# Design review: a nanobody against a mouse prosaposin domain

The target is a saposin B-type domain from mouse prosaposin, the precursor of the saposins that assist lipid breakdown in lysosomes.

Target sequence: KSLPCDICKTVVTEAGNLLKDNATQEEILHYLEKTCEWIHDSSLSASCKEVVDSYLPVILDMIKGEMSNPGEVCSALNLCQSLQ

Starting nanobody: EVQLVESGGGVVQPGGSLRLSCAASGFTDDKSNLYWYRQAAGIERELIAAINSKGRANYVDSVKGRFTISRDNSENTMYLQMNSLRAEDTGLYYCARFEKDDEDDDNSYIQIWGQGTLVTVSS

Predicted complex (target, then binder):
């Protein structure tokens, strides 16, 4: 429901697809940073890039560890709000 | 009801080792992913390691090669072996699991945390 949460879930999904296509971490980072740059809203674009730059390595590690559910991954990283 | 209880924290010198445990009580299943977090003073809790139901582990870069997460599903217990400890590893260590909230929207997870166990690395 928040902007970082939605960005994170999209990143998890897209990174997973790119790993299935045998993309390297560097290729995934470059692709996602460029995708963020295409966003017209400059505030959204900056938030997108911050999430990618800060969280992509840990996101990829989780996906490789067979932990690829976007909602859970992004909740574990404190980017989606979790109920307690 | 599920409860998580961490143990094994203490005071240790730099370069030392500790093994943390996270015991689950109440009804649990062995299909959930389990997580270790740490919280230094004045900082938000940060994820440091995770392990899936099959035992596949992942780590943040700051602990890779030094920490090992493991689980024993027959004992409903998760462990964190911490080696080569540094002063910056000082903090409260929490274990956690998440459950999807079936009653509400499709993006909500319920967090289940332990009380935390304190690790102090000092000379």
């Amino acid at each position: 429901k928040s902007l970082p949460c939605d960005i994170c879930k999209t990143v998890v999904t897209e990174a997973g697809n790119l790993l299935k296509d045998n993309a390297t971490q560097e290729e995934i980072l470059h692709y996602l940073e460029k995708t963020c740059e295409w966003i017209h809203d400059s505030s959204l674009s900056a938030s997108c890039k911050e999430v990618v730059d800060s969280y992509l390595p840990v996101i990829l590690d989780m996906i490789k560890g067979e932990m690829s559910n976007p909602g859970e991954v992004c909740s574990a990283l404190n980017l989606c709000q979790s109920l307690q | 009801e599920v409860q998580l209880v961490e143990s094994g924290g203490g005071v240790v010198q730099p370069g030392g080792s500790l093994r943390l445990s996270c015991a689950a009580s109440g009804f649990t299943d062995d299909k959930s992913n389990l997580y270790w977090y740490r919280q230094a003073a004045g900082i938000e809790r940060e994820l440091i390691a995770a392990i899936n139901s099959k035992g596949r582990a992942n780590y943040v870069d700051s602990v890779k090669g030094r920490f090992t997460i493991s689980r024993d599903n027959s004992e409903n217990t998760m462990y964190l072996q911490m080696n080569s400890l540094r002063a910056e590893d000082t903090g409260l260590y929490y274990c956690a699991r998440f459950e999807k909230d079936d009653e509400d929207d499709d993006n909500s997870y319920i967090q289940i945390w332990g009380q935390g166990t304190l690790v102090t690395v000092s000379s």

The site spans helical target residues, including D61, M62, G65, E72, S75 and A76, and loop residues such as E66, M67, N78, S82 and L83. The binder's CDR2 lies along the target from D61 to M67, CDR1 hydrogen-bonds to target E72, and CDR3 pairs with the backbone of target L83.

Numbering is sequential along each chain, without an antibody scheme, and all mutations are in the binder. Every structure and change in binding here comes from computation, not measurement.

## 1. I51M, K54Q and N107W

In CDR2, I51 grazes target M67 and K54 forms a salt bridge with target E66, while N107 in CDR3 hydrogen-bonds to target K9. With all three mutated, the modelled interaction gets far weaker, and the starting design remains the running best. No reliable pose emerges. Losing the salt bridge could contribute, but the mutations cannot be separated here.

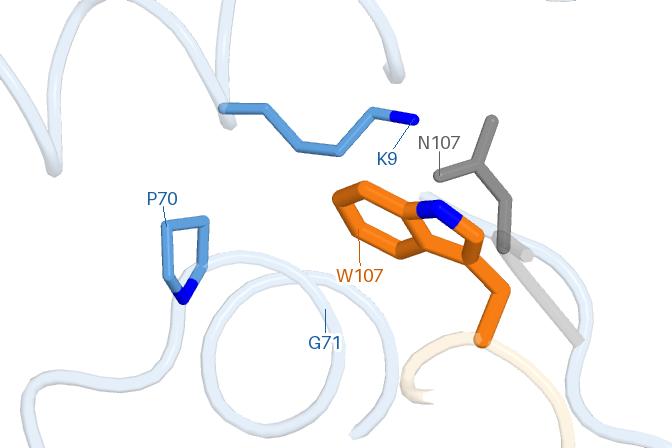
N107W with target K9, P70 and G71; close-ups show the old side chain in gray, the new one in orange and target residues in blue. In every panel, a dashed line is a polar contact in that particular model; only those that persist from model to model count as bonds in the text.

## 2. N52E

N52 in CDR2 hydrogen-bonds to the backbone of target G65 and rests against M67. Glutamate weakens the modelled interaction and leaves the pose uncertain. A longer, negatively charged side chain probably fits poorly so near the target backbone and its acidic E66.

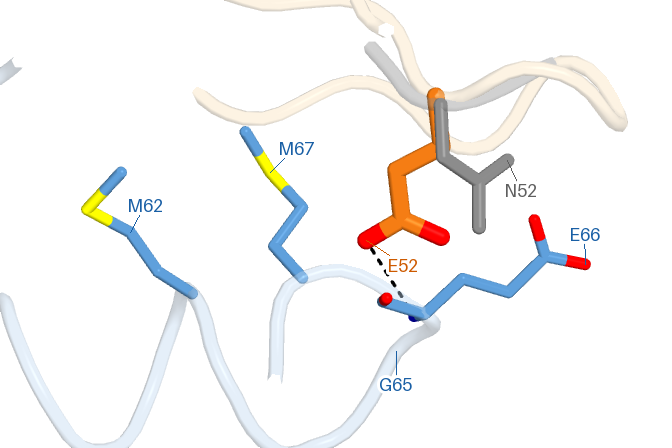
N52E with target M62, G65, E66 and M67.

## 3. N52H, N58D and Y109S

Binder N52 contacts target G65 and M67, and nearby N58 lies against target D61 and M62. Y109 in CDR3 covers target G71 and E72 and hydrogen-bonds to N69 and the L83 backbone. The predicted interaction becomes much weaker, with no dependable pose. Crowding at 52, an acid facing target D61 and the missing ring are all possible causes.

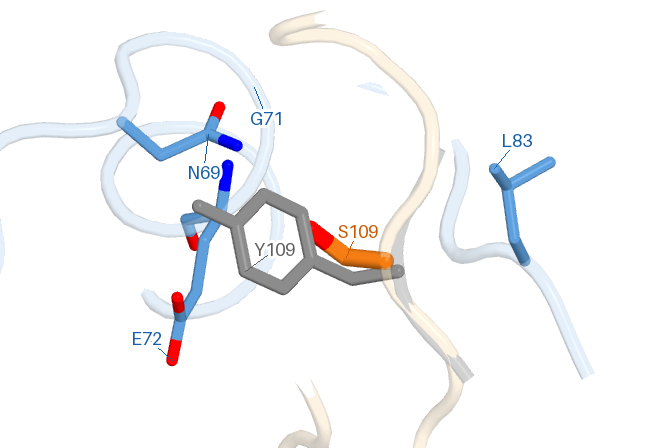
Y109S, with the old binder laid onto the new pose, beside target N69, G71, E72 and L83.

## 4. N107W

This candidate replaces only N107, the CDR3 partner of target K9. The modelled interaction is about as strong as before, so the mutation is not kept. Tryptophan gives up the hydrogen bond and leans on target L83, apparently an even trade. The loss in candidate 1 therefore likely involves I51M, K54Q or the combination.

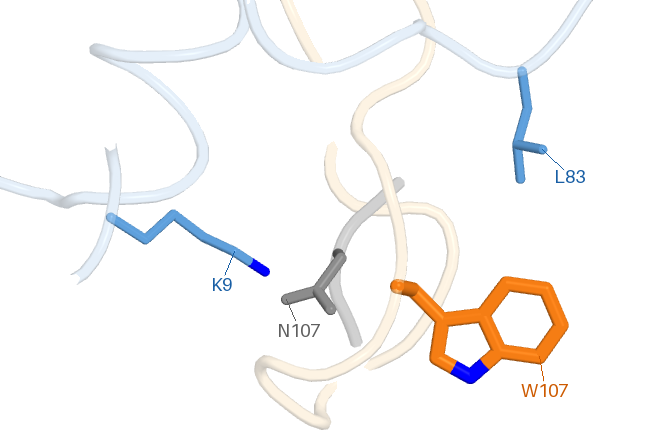
N107W with target K9 and L83.

## 5. N58T

N58 in CDR2 sits against target D61 and M62. Threonine makes the modelled interaction stronger, and this candidate becomes the running best. T58 keeps both contacts and adds a hydrogen bond to the target's D61 backbone. Its short side chain, with a hydroxyl and a methyl, seems well matched to a spot offering both polar backbone and methionine.

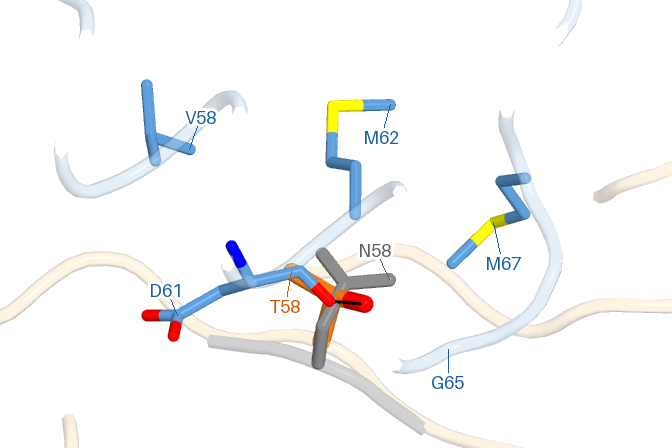
N58T with target V58, D61, M62, G65 and M67.

## 6. N52S, D101L and I110Y

Binder N52 meets target G65 and M67, while D101 and I110 in CDR3 both touch target L83. Predicted strength hardly changes, and the running best stands. Serine reproduces the asparagine's contacts, both new CDR3 residues stay on target L83, and Y110 also reaches target Q84. Preserving the existing contacts may be why the set is tolerated.

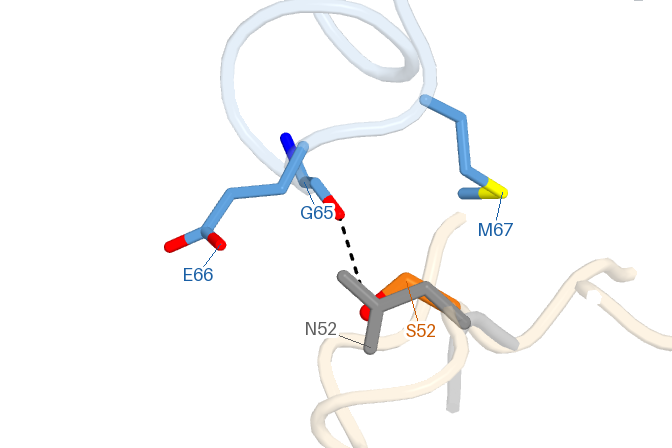
N52S with target G65, E66 and M67.

## 7. D29F, D101E and Y109F

D29 in CDR1 has no lasting target contact. Binder D101 touches target L83, and Y109 hydrogen-bonds to target N69 while covering G71 and E72. Together the mutations weaken the modelled interaction. F29 finds no partner, E101 stays on target L83, and F109 keeps its packing without the N69 hydrogen bond. That bond may matter while a ring occupies this position, but either other mutation could be responsible.

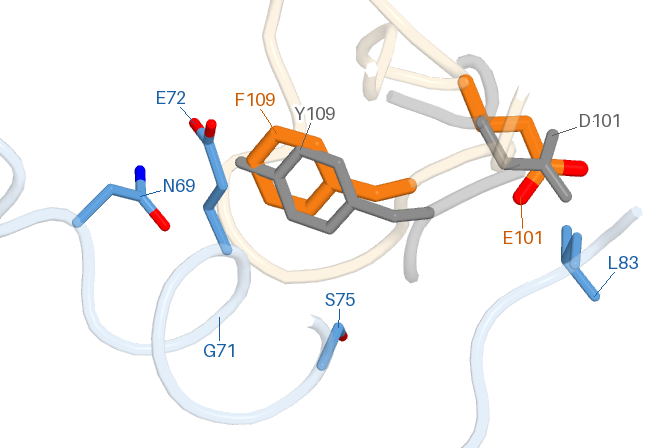
Y109F and D101E with target N69, G71, E72, S75 and L83.

## 8. N52F, Y109E and Q111F

Binder N52 bonds to the target's G65 backbone. In CDR3, Y109 and Q111 pair with the backbone of target L83 and lie against its E72 and S82, respectively. The computed interaction is far weaker, and the pose shifts. The backbone pairing survives, but F52 lacks the G65 bond, and binder N33 and A50 leave target M67. Bulk at 52 and an acid near target E72 are plausible reasons.

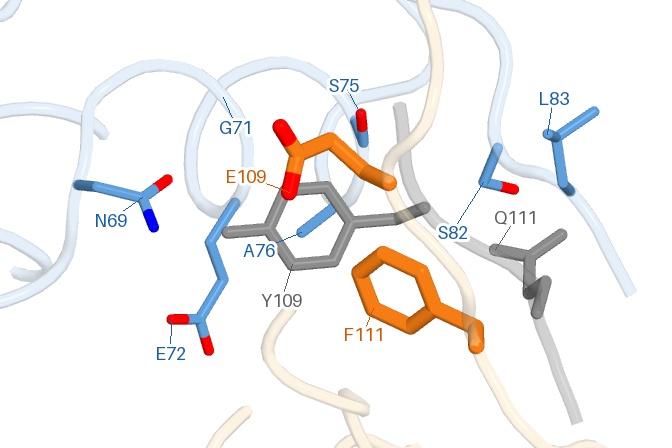
Y109E and Q111F with target G71, E72, S75, A76, S82 and L83.

## 9. K54F, F98S and D101L

Binder K54 forms the salt bridge to target E66. In CDR3, F98 covers target E72, S75 and A76, and D101 touches target L83. This candidate has a weaker modelled interaction. F54 makes no stable contact, S98 hydrogen-bonds to target E72 but leaves S75 and A76, and L101 only brushes target S82. One new hydrogen bond probably cannot repay the lost salt bridge and aromatic surface.

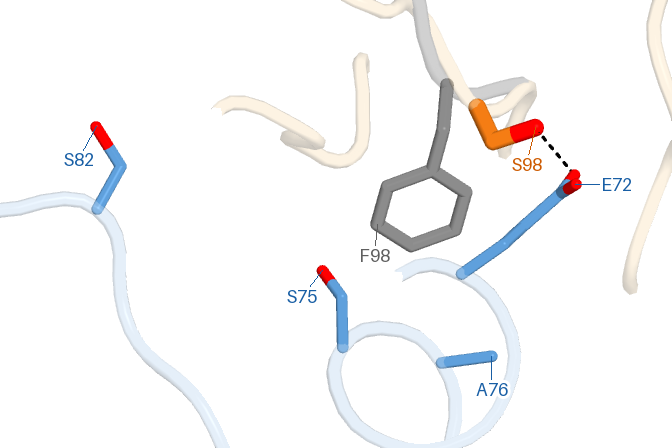
F98S with target E72, S75, A76 and S82.

## 10. N52S, N107D and Y109L

In the running best, N52 contacts target G65 and M67, and both N107 and Y109 hydrogen-bond to target N69, with the tyrosine also covering G71 and E72. The modelled interaction gets stronger, and all three mutations are carried forward.

S52 keeps the old contacts, D107 has no persistent partner, and L109 retains target E72 and the backbone bond to L83. Binder F98 and Q111 gain a contact and a hydrogen bond, respectively, with target S82. The bonds to target N69 appear dispensable here, though the contacts do not clearly explain the gain.

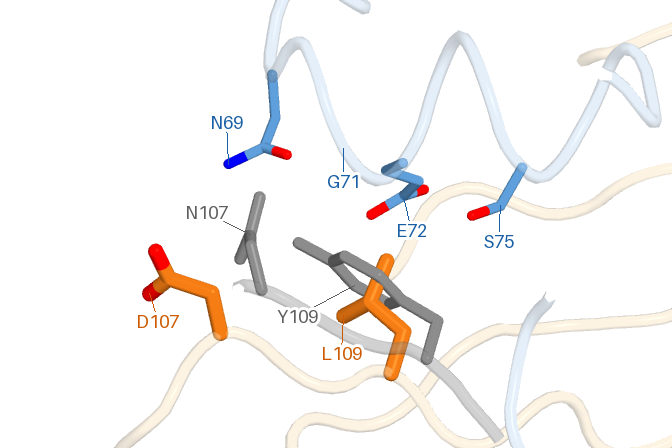
Y109L and N107D with target N69, G71, E72 and S75.

## 11. S52I

Binder S52 hydrogen-bonds to the target's G65 backbone and touches M67. With isoleucine, the predicted interaction gets much weaker. I52 touches target G65, E66 and M67, but the hydrogen bond is gone, as is the salt bridge from binder R56 to target E66. The position seems to need a compact polar side chain more than hydrophobic surface.

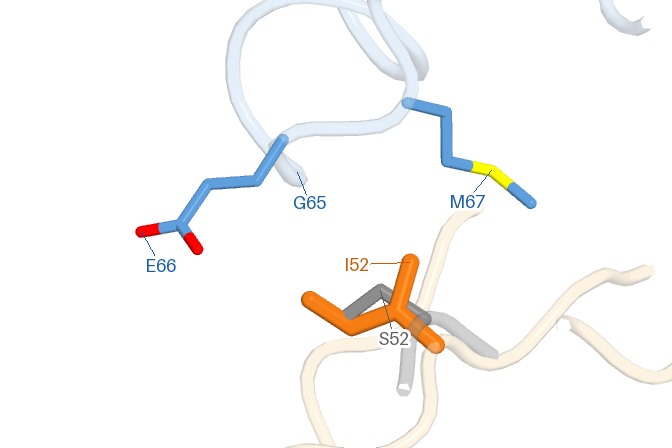
S52I with target G65, E66 and M67.

## 12. N33Y

N33 in CDR1 hydrogen-bonds to target E72 and lies against M67. Tyrosine leaves the modelled interaction slightly weaker. The ring reaches target M62, G65 and M67 and exchanges the E72 bond for one to the G65 backbone. Meanwhile, binder A50 and S52 lose target M67, and K54 loses its salt bridge, suggesting that the ring gains contacts at its neighbors' expense.

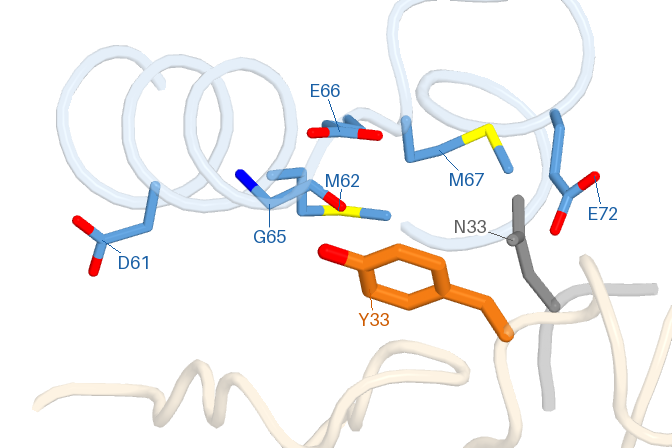
N33Y with target M62, G65, E66, M67 and E72.

## 13. S52N, R56T and I110L

R56 in CDR2 lies over target G65, bonds to the target's K64 backbone and forms a salt bridge with E66. Binder S52 meets target G65 and M67, and I110 touches target L83. The computed interaction holds about steady, and the running best is retained. N52 matches serine's contacts, T56 keeps only target G65, and L110 adds target Q84. The arginine's polar contacts look expendable, unless the other mutations compensate.

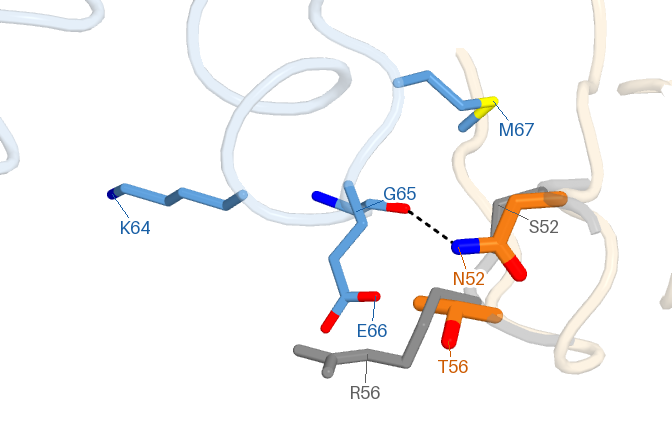
R56T and S52N with target K64, G65, E66 and M67.

## 14. Y35W, R56T and Q111N

Y35 in CDR1 hydrogen-bonds to target E72 and rests on A76. Binder R56 spans target K64 to E66, and Q111 bonds to target S82 and the L83 backbone. The result is a weaker modelled interaction. Yet W35 keeps the tyrosine's contacts and adds target M62 and M67, N111 keeps both bonds, and T56 again touches only target G65. The contacts offer no clear cause, though tryptophan may crowd the interface.

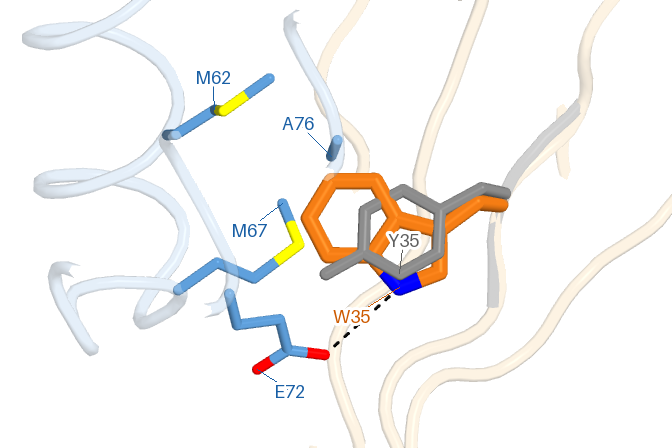
Y35W with target M62, M67, E72 and A76.

## 15. A50Y, S52H and R56H

All three positions are in CDR2: A50 touches target M67, S52 meets target G65 and M67, and R56 spans target K64 to E66. The predicted interaction becomes far weaker, and the binder cannot be placed with confidence. Rings replacing two small residues likely leave too little room for target M67, although no mutation is isolated.

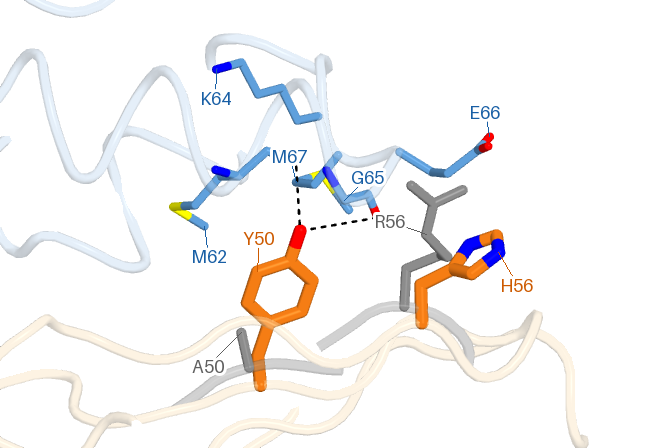
A50Y and R56H with target M62, K64, G65, E66 and M67.

## 16. T58K

Binder T58 bonds to the backbone of target D61 and touches M62. Lysine weakens the modelled interaction sharply. It forms a salt bridge with target D61 but loses the backbone bond and the M62 contact, and the binder's framework K64 loses its own bridge to that aspartate. The new charge pair seems merely to replace an existing one, at the cost of threonine's close fit.

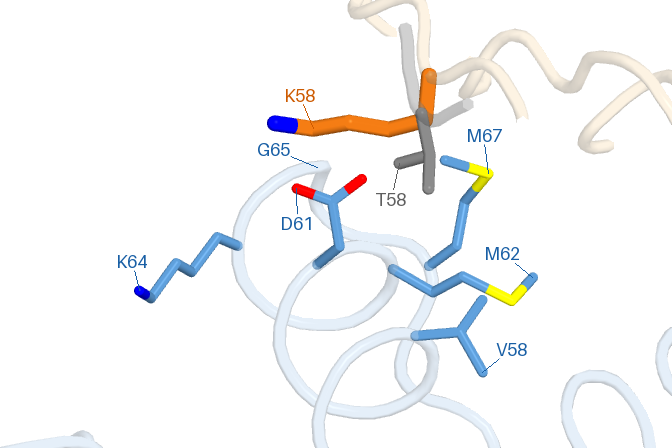
T58K with target D61, M62, K64, G65 and M67.

## 17. R56S, S108D and Q111R

Binder R56 contacts target K64, G65 and E66. In CDR3, S108 touches target L83, and Q111 bonds to target S82 and the L83 backbone. The modelled interaction grows stronger, making this the running best.

S56 keeps only target G65, and D108 stays on target L83. R111 preserves glutamine's bonds and adds others to target N78 and the S75 backbone. Arginine's reach and multiple hydrogen-bond donors offer a likely explanation, but the gain belongs to the three mutations together.

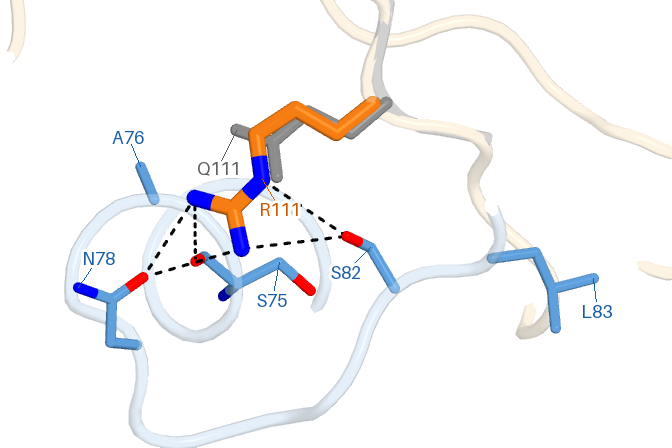
Q111R with target S75, A76, N78, S82 and L83.

## 18. T58E

Binder T58 still sits against target D61 and M62, bonded to the D61 backbone. With glutamate, the computed interaction gets weaker. E58 touches target G65 and M67, loses the bond and the M62 contact, and puts negative charge beside target D61. Repulsion probably contributes, but since lysine also fares poorly, length and the lost bond may matter more.

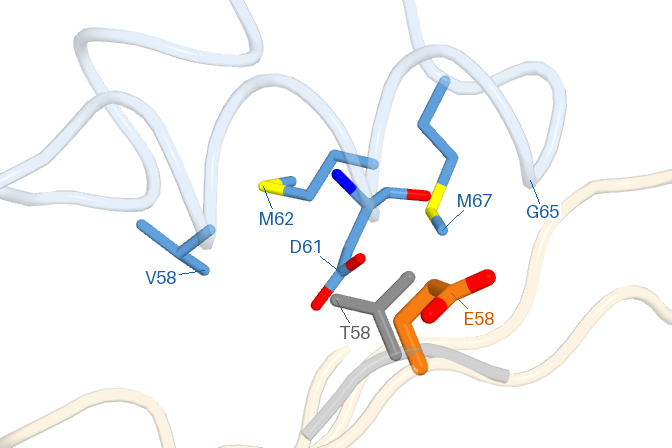
T58E with target V58, D61, M62, G65 and M67.

## The resulting design

Candidate 17 is the best overall, with a predicted interaction far stronger than the starting design's and a confidently modelled interface. It carries N52S, R56S, N58T, N107D, S108D, Y109L and Q111R.

Final sequence: EVQLVESGGGVVQPGGSLRLSCAASGFTDDKSNLYWYRQAAGIERELIAAISSKGSATYVDSVKGRFTISRDNSENTMYLQMNSLRAEDTGLYYCARFEKDDEDDDDDLIRIWGQGTLVTVSS

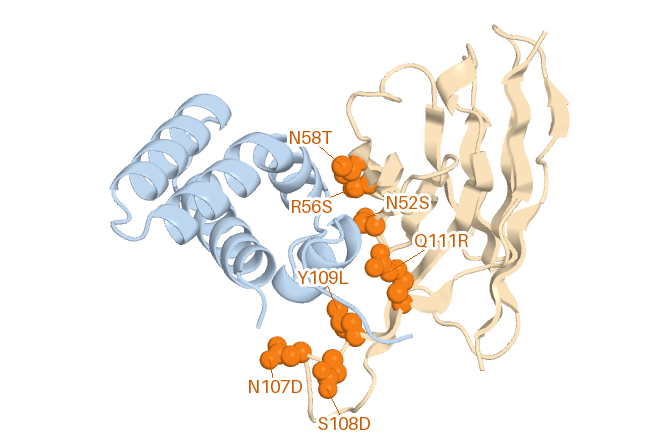
The whole final complex, with the target in pale blue, the binder in pale orange and side chains that differ from the start as orange spheres.

## What this target wants from a binder

Along the target from D61 to M67, the predictions favor compact polar residues that hydrogen-bond to backbone: serine or asparagine at binder position 52 and threonine at 58. These preferences have the firmest support, since single mutations test them. The best design also keeps a small A50 against target M67, and salt bridges from binder K54 and K64 to target E66 and D61, respectively. Position 56 appears not to need arginine.

Around target E72, S75 and A76, the favored designs retain binder N33 and the aromatic Y35, Y37 and F98. In CDR3, positions 109 and 111 pair with the target's L83 backbone. Leucine at 109 and a long hydrogen-bond donor such as arginine at 111 are favored, though only as parts of combined changes. Positions 107 and 110 seem more permissive.

The predictions argue against bulky or acidic residues at 52, long charged residues of either sign at 58 and, more tentatively, larger rings at 33, 35 and 50. An extra contact or salt bridge is not expected to strengthen binding here if it displaces one that already fits.